Interviewer: A phenylalanine at the end of a helix marks this site on large ribosomal subunit protein uL23c.

The target sequence is: MQIDTEIIKKPLLSDKTLRLINNNQYSFLVTKKSNKIEIKAAIEKLFNVKIKKVNTITRPIKQRRIGRFIGTKPLFKKAIITLEPNQKIQLFQEE

The starting antibody Fv is: VH: QVQLVQSGAEVKKPGSSVKVSCKASGYYFRFDRISWVRQAPGQGLEYLGYIQTLEDKTNYNEKFKGRVTITADKSTSTAYMELSSLRSEDTAVYYCARTPIITGQGQSDNVWGQGTMVTVSS VL: DVVMTQSPLSLPVTLGQPASISCRSSQSGVDSNGNTYLNWFQQRPGQSPRRLIYKVSNRDSGVPDRFSGSGSGTDFTLKISRVEAEDVGVYYCMQSLQGQYTFGQGTKLEIK

This is the structural model for those sequences.
């Protein structure tokens, strides 16, 4: 089965998400239509790690007034990955 | 296995431009920093700039005063470096190199292309 | 502008003996998080460069443990505990400071 790694868009690097790394948890922005099985497979392929669990959060559509019409922001999905023990993902800053 | 394969050698006249390609193998291209470095014959290494493929963020060495442009095409996993207004002192081997922005287990490799000789002569 | 100065520029070494290469930066490269982006590269004859050490002292994957990096502030050292024939080449330090990469002039390691 081909694994679509394009569903993993980017790591989320806020103060909150960086603190979760101490608990072996990593946060990613993923495509809206992806499911936990696809996300697990994609992350394990991209980073050669074993995942204990995947939690997903889909934010609701926010309606916003822009002048005389109402626009909606695109939905995004956040994935929180918990790695198995002794597994690691390393984030690099600019060198 | 990640590899960077560069386009072939080029001979150019002063005042022209050159565009060197750097094709990456595999899925790693999206989370990469692709740097461009050159080495004139018998000389050391000189940085030109980089692109971060995740968001197409670029950074350039100020020495080149807008002569260098670095781009990436994610659909072909290829980075490009274009150097314009060529001079004889631009004669060098041009290298691309990748460094991951994010790595997993056993994935901290820095990978270099084979180099592309660009000769600028009249 | 950052200037990176390597010493020595030529380093003849007997097989099996240690080697030490010094790198001095004109300007400290410590970021707001306390990281120092000082790297070491090796270029064997006729080959592309490769990175040996990143962030002062961390070896890249596949780099033998006879290579070690140390230093702080503006003064850095690459050590090879026992030089082997495959270690011949030119060694460069490089500092990243606010997205600008500056290489030292290189140190040519030769077997005498």
């Amino acid at each position: 089965m081909q694994i679509d790694t394009e569903i993993i868009k980017k790591p989320l690097l806020s103060d909150k998400t960086l603190r979760l790394i101490n608990n072996n948890q990593y946060s990613f922005l993923v495509t809206k239509k992806s499911n936990k099985i696809e996300i697990k497979a994609a992350i394990e392929k991209l980073f050669n790690v074993k995942i204990k669990k995947v939690n997903t959060i889909t934010r609701p559509i926010k309606q916003r007034r822009i002048g005389r019409f109402i626009g909606t922001k695109p939905l995004f999905k956040k994935a929180i990955i918990t790695l198995e023990p002794n597994q690691k993902i390393q984030l690099f800053q600019e060198e | 296995q990640v590899q960077l394969v560069q386009s072939g050698a080029e001979v150019k006249k002063p005042g022209s431009s050159v565009k060197v390609s750097c094709k990456a193998s595999g899925y790693y291209f999206r989370f990469d920093r692709i740097s461009w470095v050159r080495q004139a014959p018998g000389q050391g290494l000189e940085y030109l700039g980089y692109i971060q493929t995740l968001e197409d963020k670029t950074n350039y060495n100020e020495k080149f005063k807008g002569r260098v442009t670095i781009t990436a095409d994610k659909s072909t996993s290829t980075a490009y470096m274009e150097l314009s207004s060529l001079r004889s002192e631009d004669t060098a081997v041009y290298y691309c190199a990748r460094t991951p922005i994010i790595t997993g287990q056993g994935q901290s490799d820095n990978v270099w292309g084979q180099g592309t000789m660009v000769t600028v002569s009249s | 502008d950052v200037v990176m100065t390597q010493s020595p520029l030529s380093l003849p070494v007997t097989l099996g003996q240690p080697a030490s290469i010094s790198c001095r930066s004109s300007q400290s490269g410590v970021d707001s998080n306390g990281n120092t982006y000082l790297n070491w590269f090796q270029q064997r004859p006729g080959q592309s460069p490769r990175r040996l050490i990143y962030k002062v002292s961390n070896r890249d994957s596949g780099v033998p443990d006879r290579f070690s990096g140390s230093g702080s502030g503006t003064d850095f050292t690459l050590k090879i505990s026992r030089v082997e024939a495959e270690d011949v080449g030119v060694y460069y330090c490089m500092q990243s400071l606010q997205g600008q990469y500056t290489f030292g002039q290189g140190t040519k390691l030769e077997i005498k």

How do they meet?

Designer: The structures and effects I describe are unverified model predictions, not measurements. Numbering is sequential along each chain; antibody residues carry VH or VL, and all others are the target's. That phenylalanine, Phe47, lies against VH Phe31, VH Ile102 and VH Gln107. CDR-H3 pairs with the backbone of Gln90 and Phe92, while VL meets the tail ending in Glu94 and Glu95.

Interviewer: Does binding go up, down or stay flat with VH asparagine 110 to glutamine, VL glutamine 98 to asparagine and VL tyrosine 101 to arginine?

Designer: Up, in the prediction. VL Tyr101 simply rests against Glu95, whereas the arginine adds a salt bridge, a plausible but unisolated cause. VH Gln110 only grazes Glu95, and VL Asn98 makes no lasting contact. This mutant becomes the parent sequence.

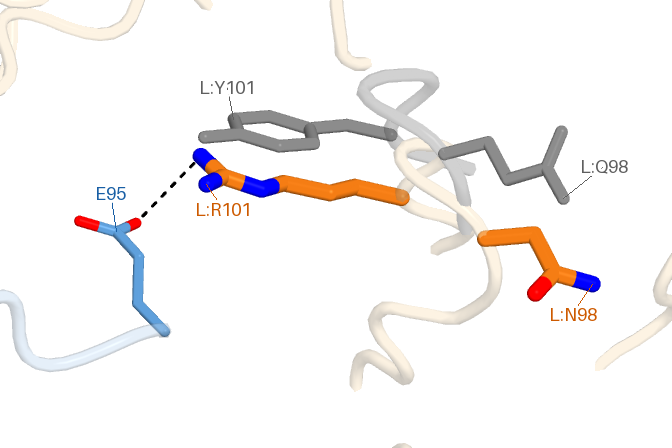
VL tyrosine 101 to arginine and VL glutamine 98 to asparagine with Glu95, showing old side chains gray, new ones orange and the target blue. The close-ups each come from a single predicted structure, whose polar contacts are dashed; the text counts only contacts that most of the models share.

Interviewer: Is binding worse or better with VH proline 100 to arginine and VH glutamine 105 to proline?

Designer: Predicted binding is better, and both changes enter the parent sequence. The contacts don't explain why. VH Arg100 has no steady partner, and VH Pro105 gives up the glutamine's hydrogen bonds to Phe47 and Lys88, keeping the one to Asn48 and leaning on Val49.

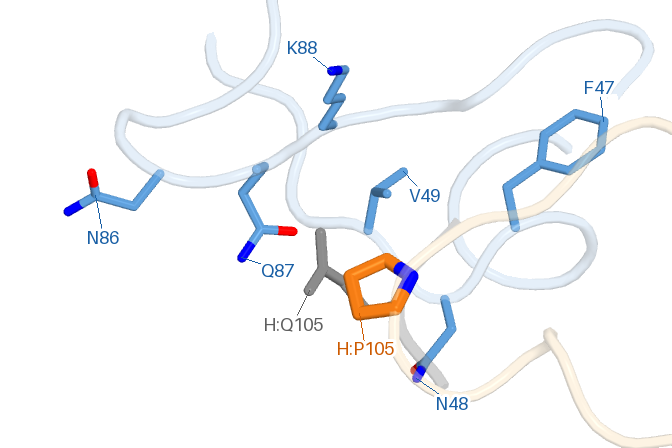
VH glutamine 105 to proline, with Phe47, Asn48, Val49 and Lys88.

Interviewer: What do you expect from VH isoleucine 101 to tryptophan and VH glycine 104 to phenylalanine?

Designer: Likely greatly impaired binding, with no reliable bound structure. In the parent sequence, VH Ile101 lies against Phe92 and VH Gly104 skims Phe47 and Lys88. Large rings may not fit along that stretch.

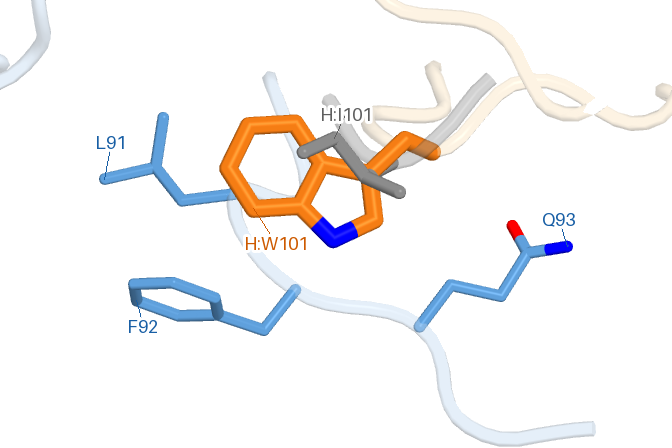
VH isoleucine 101 to tryptophan, with Leu91, Phe92 and Gln93.

Interviewer: True or false: VH arginine 30 to tyrosine, VH arginine 33 to threonine and VH glycine 104 to leucine would outperform the parent sequence.

Designer: False, the mutant is predicted to underperform badly and cannot be placed with confidence. It removes arginines that hydrogen-bond to the target's backbone and, for VH Arg33, pair with Glu95. The leucine's bulk could also contribute.

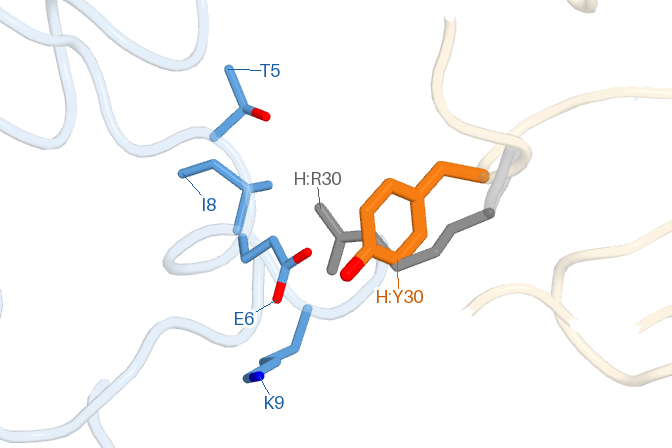
VH arginine 30 to tyrosine, overlaid on the parent pose with Thr5, Glu6, Ile8 and Lys9.

Interviewer: Is binding preserved, improved or reduced after VH glycine 104 to alanine and VH glutamine 107 to leucine?

Designer: Sharply reduced, as modelled. The leucine still touches Phe47 but cannot make the glutamine's hydrogen bond to the Leu46 backbone. VH Pro105 also loses its bond to Asn48, so even alanine may disturb the loop.

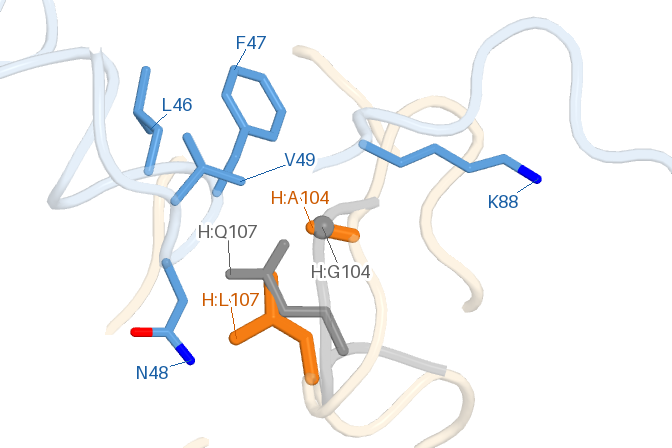
VH glutamine 107 to leucine and VH glycine 104 to alanine, with Leu46, Phe47 and Asn48.

Interviewer: Are VH tyrosine 28 to threonine and VH aspartate 32 to leucine likely to harm binding?

Designer: No, they are predicted to help, and both join the parent sequence. The threonine trades the tyrosine's packing against Lys45 and Leu46 for a hydrogen bond to Thr5. VH Tyr27, perhaps given room, now settles on Leu46 and bonds to its backbone. VH position 32 makes no steady contact either way.

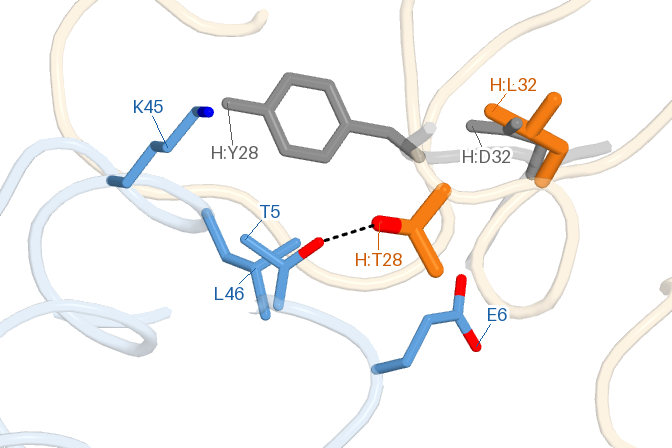
VH tyrosine 28 to threonine and VH aspartate 32 to leucine, with Thr5, Lys45 and Leu46.

Interviewer: Up, down or flat for VH tyrosine 27 to aspartate with VH glycine 104 to alanine?

Designer: Predicted binding goes far down. The aspartate abandons the tyrosine's hold on Leu46, and VH Thr28 loses Thr5. The alanine, like the glycine, merely brushes the target, though either change could be responsible.

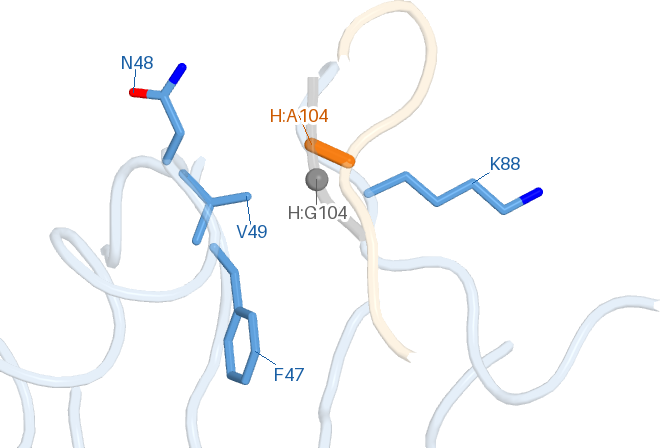
VH glycine 104 to alanine, with Phe47, Asn48, Val49 and Lys88.

Interviewer: Worse or better with VH threonine 99 to tyrosine and VH glutamine 110 to asparagine?

Designer: Worse, by prediction. The tyrosine keeps the threonine's hydrogen bond and packing with Glu95, but VH Arg33 stops packing there and VH position 110 loses its faint touch. The ring may crowd its neighbours.

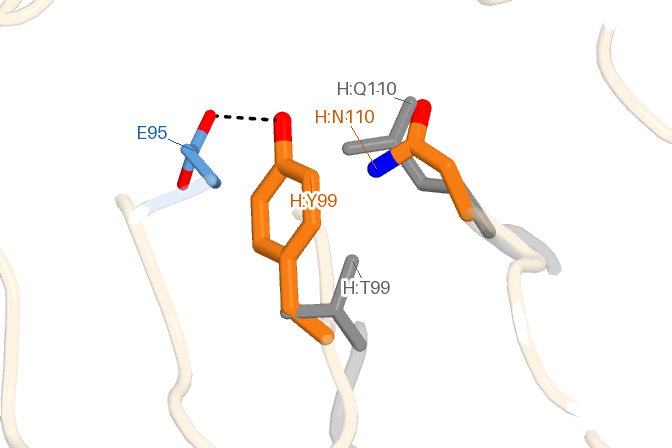
VH threonine 99 to tyrosine and VH glutamine 110 to asparagine, with Glu95.

Interviewer: What is the outlook for VH threonine 28 to phenylalanine and VH isoleucine 102 to glutamine?

Designer: Expect severely impaired binding, with no dependable pose. VH Ile102 sits among Pro11, Phe47 and Leu91, a greasy patch that probably suits an amide poorly. Phenylalanine also lacks the hydroxyl that bonds to Thr5.

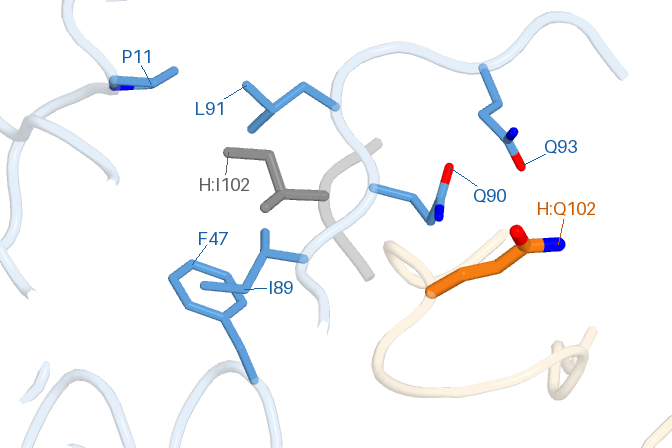
VH isoleucine 102 to glutamine, overlaid on the parent pose with Pro11, Phe47 and Leu91.

Interviewer: True or false: VH phenylalanine 31 to asparagine, VH glycine 104 to glutamine and VL asparagine 39 to arginine would beat the parent sequence.

Designer: False, the prediction falls far short, and the placement is uncertain. VH Phe31 spans Ile8, Lys9, Lys10, Leu46 and Phe47, which asparagine probably cannot cover. The other positions originally make only glancing contact and may lack room for more.

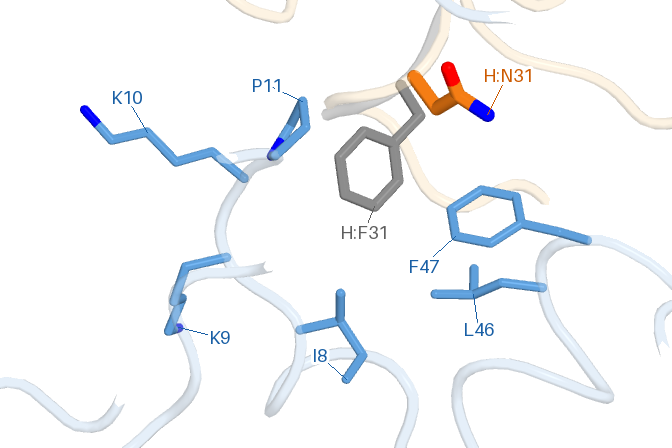
VH phenylalanine 31 to asparagine, overlaid on the parent pose with Ile8, Leu46 and Phe47.

Interviewer: Is binding preserved, improved or reduced by VH leucine 54 to tryptophan and VL tyrosine 37 to lysine?

Designer: Computed binding is greatly reduced. The leucine nestles against Lys10, Pro11 and Phe92, while the tryptophan hardly reaches Pro11. The lysine replaces the tyrosine's packing against Glu94 with a salt bridge, apparently too little to compensate.

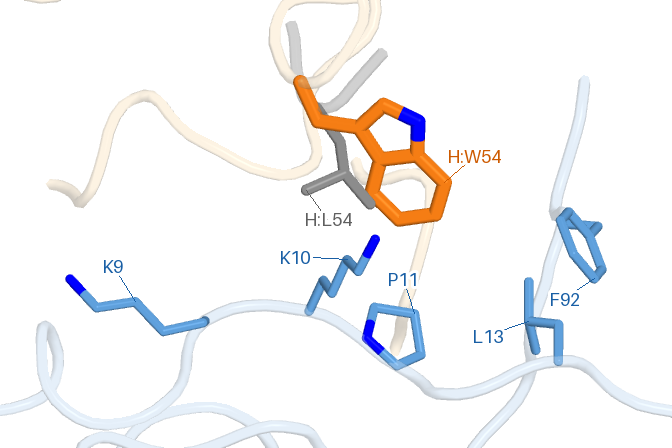
VH leucine 54 to tryptophan, with Lys10, Pro11 and Phe92.

Interviewer: Would VH arginine 30 to glutamine and VH arginine 33 to tyrosine be harmful?

Designer: Yes, harm is predicted. Their respective salt bridges to Glu6 and Glu95 disappear, along with hydrogen bonds to the backbone of Ile8, Lys9 and Gln93. The glutamine scarcely engages, and the tyrosine only rests against Glu94.

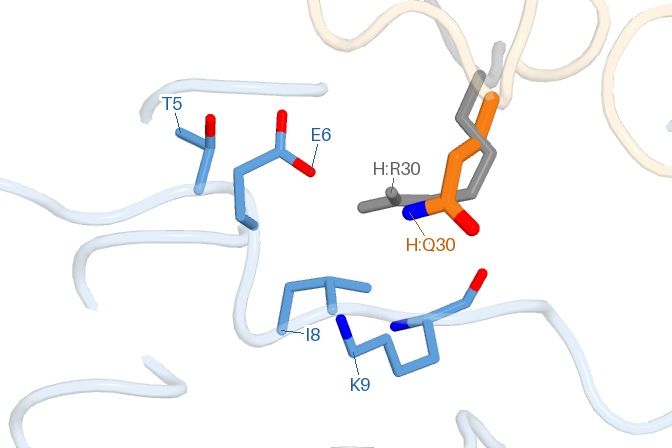
VH arginine 30 to glutamine, with Thr5, Glu6, Ile8 and Lys9.

Interviewer: Up, down or flat with VH arginine 33 to asparagine, VH threonine 103 to leucine and VL tyrosine 37 to alanine?

Designer: Down, as modelled. VH Leu103 keeps the backbone pairing with Gln90 and adds contact with Gln93. The shortened side chains both let go of the acidic tail, which seems the likelier cause.

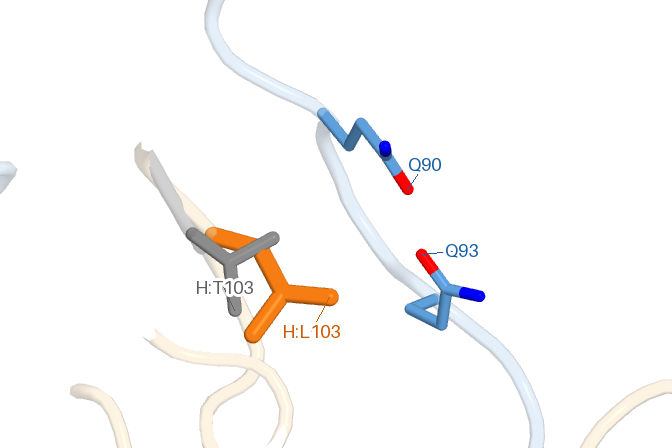
VH threonine 103 to leucine, with Gln90 and Gln93.

Interviewer: Is binding worse or better with VH arginine 30 to glutamine, VH isoleucine 102 to methionine and VH glutamine 107 to leucine?

Designer: Far worse, in the prediction. Methionine keeps the isoleucine's partners and adds the target's Phe28 and Ile89, but the Glu6 salt bridge and VH Gln107's bond to Leu46 vanish. Wider hydrophobic contact seems no substitute for those.

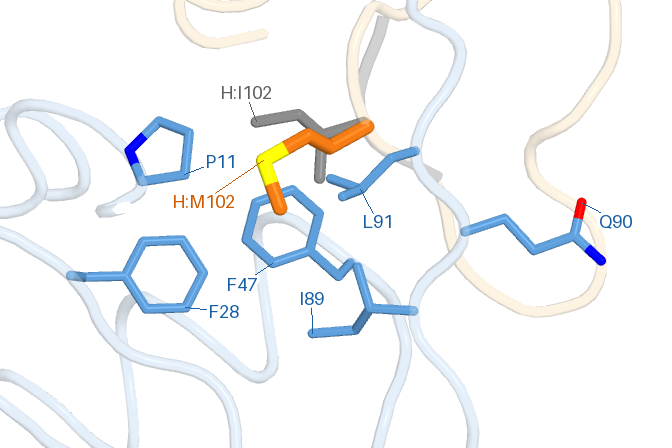
VH isoleucine 102 to methionine, with the target's Pro11, Phe28, Phe47, Ile89 and Leu91.

Interviewer: How should VH leucine 54 to tryptophan, VH isoleucine 102 to serine and VH proline 105 to tryptophan fare?

Designer: Expected binding is heavily impaired, and no trustworthy complex emerges. Serine is probably too small and polar to replace isoleucine against Pro11, Phe47 and Leu91, and either tryptophan may fit badly.

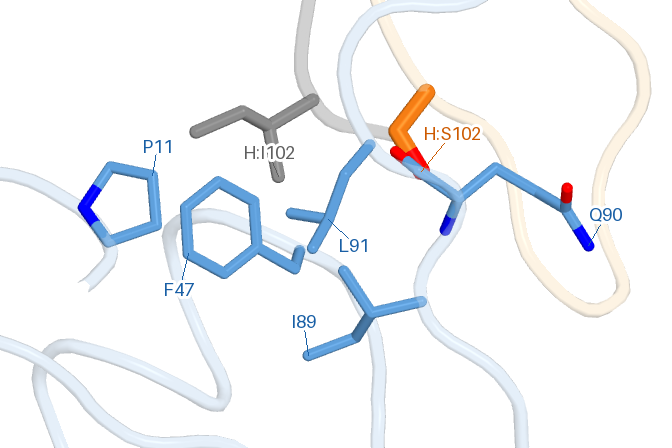
VH isoleucine 102 to serine, overlaid on the parent pose with Pro11, Phe47 and Leu91.

Interviewer: True or false: VH tyrosine 27 to methionine, VH threonine 28 to tryptophan and VH isoleucine 101 to glutamine would outdo the parent sequence.

Designer: False, it is predicted to underperform. The tryptophan reaches Thr5, Glu6 and Leu46, but the methionine loses Leu46, and VH Arg30 loses its bonds to Ile8 and Lys9. The glutamine retains the backbone pairing with Phe92 without the isoleucine's packing.

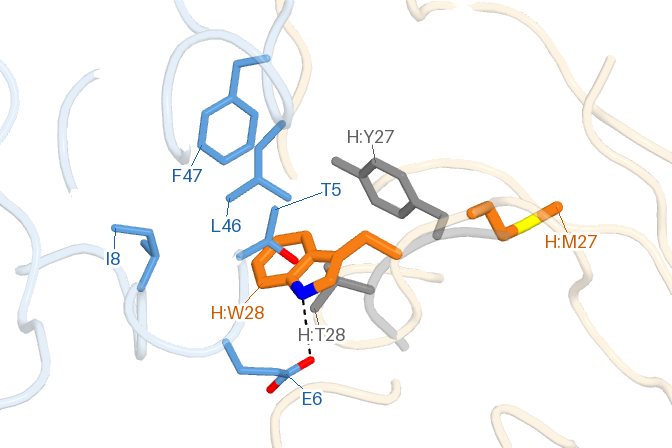
VH threonine 28 to tryptophan and VH tyrosine 27 to methionine, with Thr5, Glu6 and Leu46.

Interviewer: Is binding preserved, improved or reduced following VH threonine 28 to tyrosine, VH proline 105 to glutamine and VL arginine 101 to tyrosine?

Designer: Modelled binding is reduced. These reversions restore the glutamine's hydrogen bonds but cost VL position 101 its Glu95 salt bridge. VH Tyr27 and VH Arg30 also lose contacts, suggesting that a ring at VH position 28 competes with them.

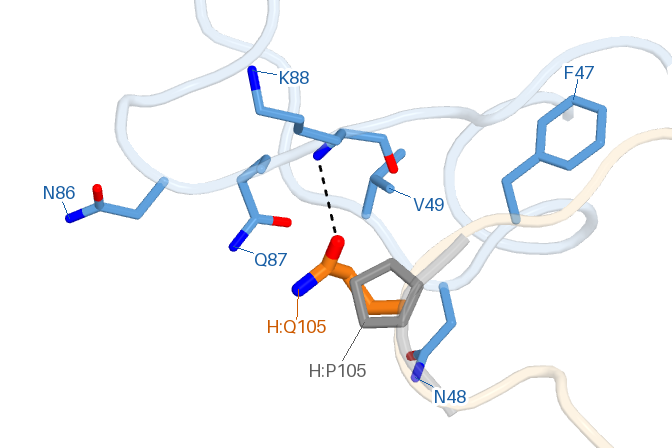
VH proline 105 to glutamine, with Phe47, Asn48, Gln87 and Lys88.

Interviewer: Are VH threonine 28 to lysine and VH threonine 99 to leucine likely to hurt?

Designer: Yes, the predicted harm is large, leaving no credible pose. The threonines hydrogen-bond to Thr5 and Glu95 respectively. Both spots may prefer a small polar group, though their effects cannot be separated.

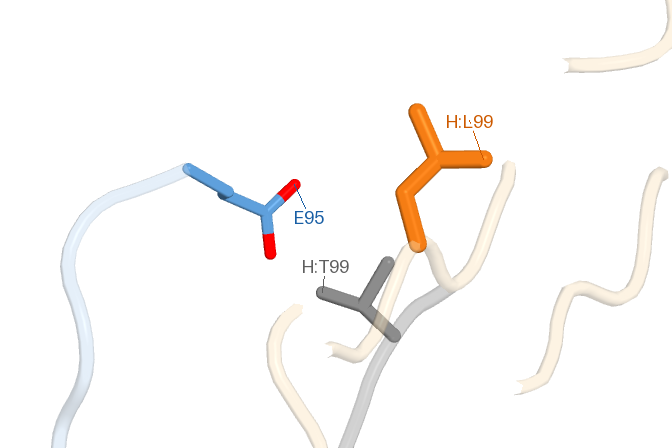
VH threonine 99 to leucine, overlaid on the parent pose with Glu95.

Interviewer: Which design comes out best?

Designer: The one carrying VH Thr28, VH Leu32, VH Arg100, VH Pro105, VH Gln110, VL Asn98 and VL Arg101. It is predicted to bind far better than the start, with a confidently modelled interface.

Its sequence is: VH: QVQLVQSGAEVKKPGSSVKVSCKASGYTFRFLRISWVRQAPGQGLEYLGYIQTLEDKTNYNEKFKGRVTITADKSTSTAYMELSSLRSEDTAVYYCARTRIITGPGQSDQVWGQGTMVTVSS VL: DVVMTQSPLSLPVTLGQPASISCRSSQSGVDSNGNTYLNWFQQRPGQSPRRLIYKVSNRDSGVPDRFSGSGSGTDFTLKISRVEAEDVGVYYCMQSLNGQRTFGQGTKLEIK

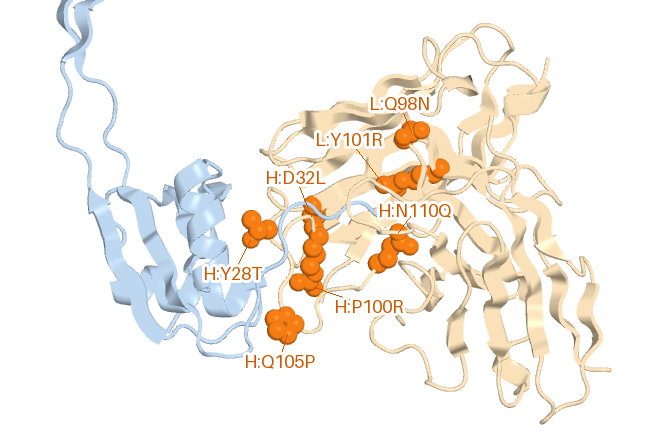
The whole final complex, with the target pale blue, the binder pale orange and side chains differing from the start as orange spheres.

Interviewer: What does this target want from a binder?

Designer: Every mutant combines changes, so individual preferences are inferences. The predictions favor a hydrophobic centre, with VH Phe31 and VH Ile102 against Phe47, and VH Leu54 and VH Ile101 against Phe92, alongside CDR-H3 backbone pairing with Gln90 and Phe92.

Around it, they favor positive charges facing glutamates: VH Arg30 at Glu6, and VH Arg33 and VL Arg101 at Glu95, with VL Tyr37 lying along the tail. VH Tyr27 and VH Gln107 supply hydrogen bonds to the Leu46 backbone, and small hydroxyl side chains suit VH positions 28 and 99.

They disfavor polar residues in the centre, removal of those arginines, and large rings at VH positions 28, 54 and 99. They also favor keeping VH Gly104, since every mutant replacing it, even with alanine, is predicted to bind far worse.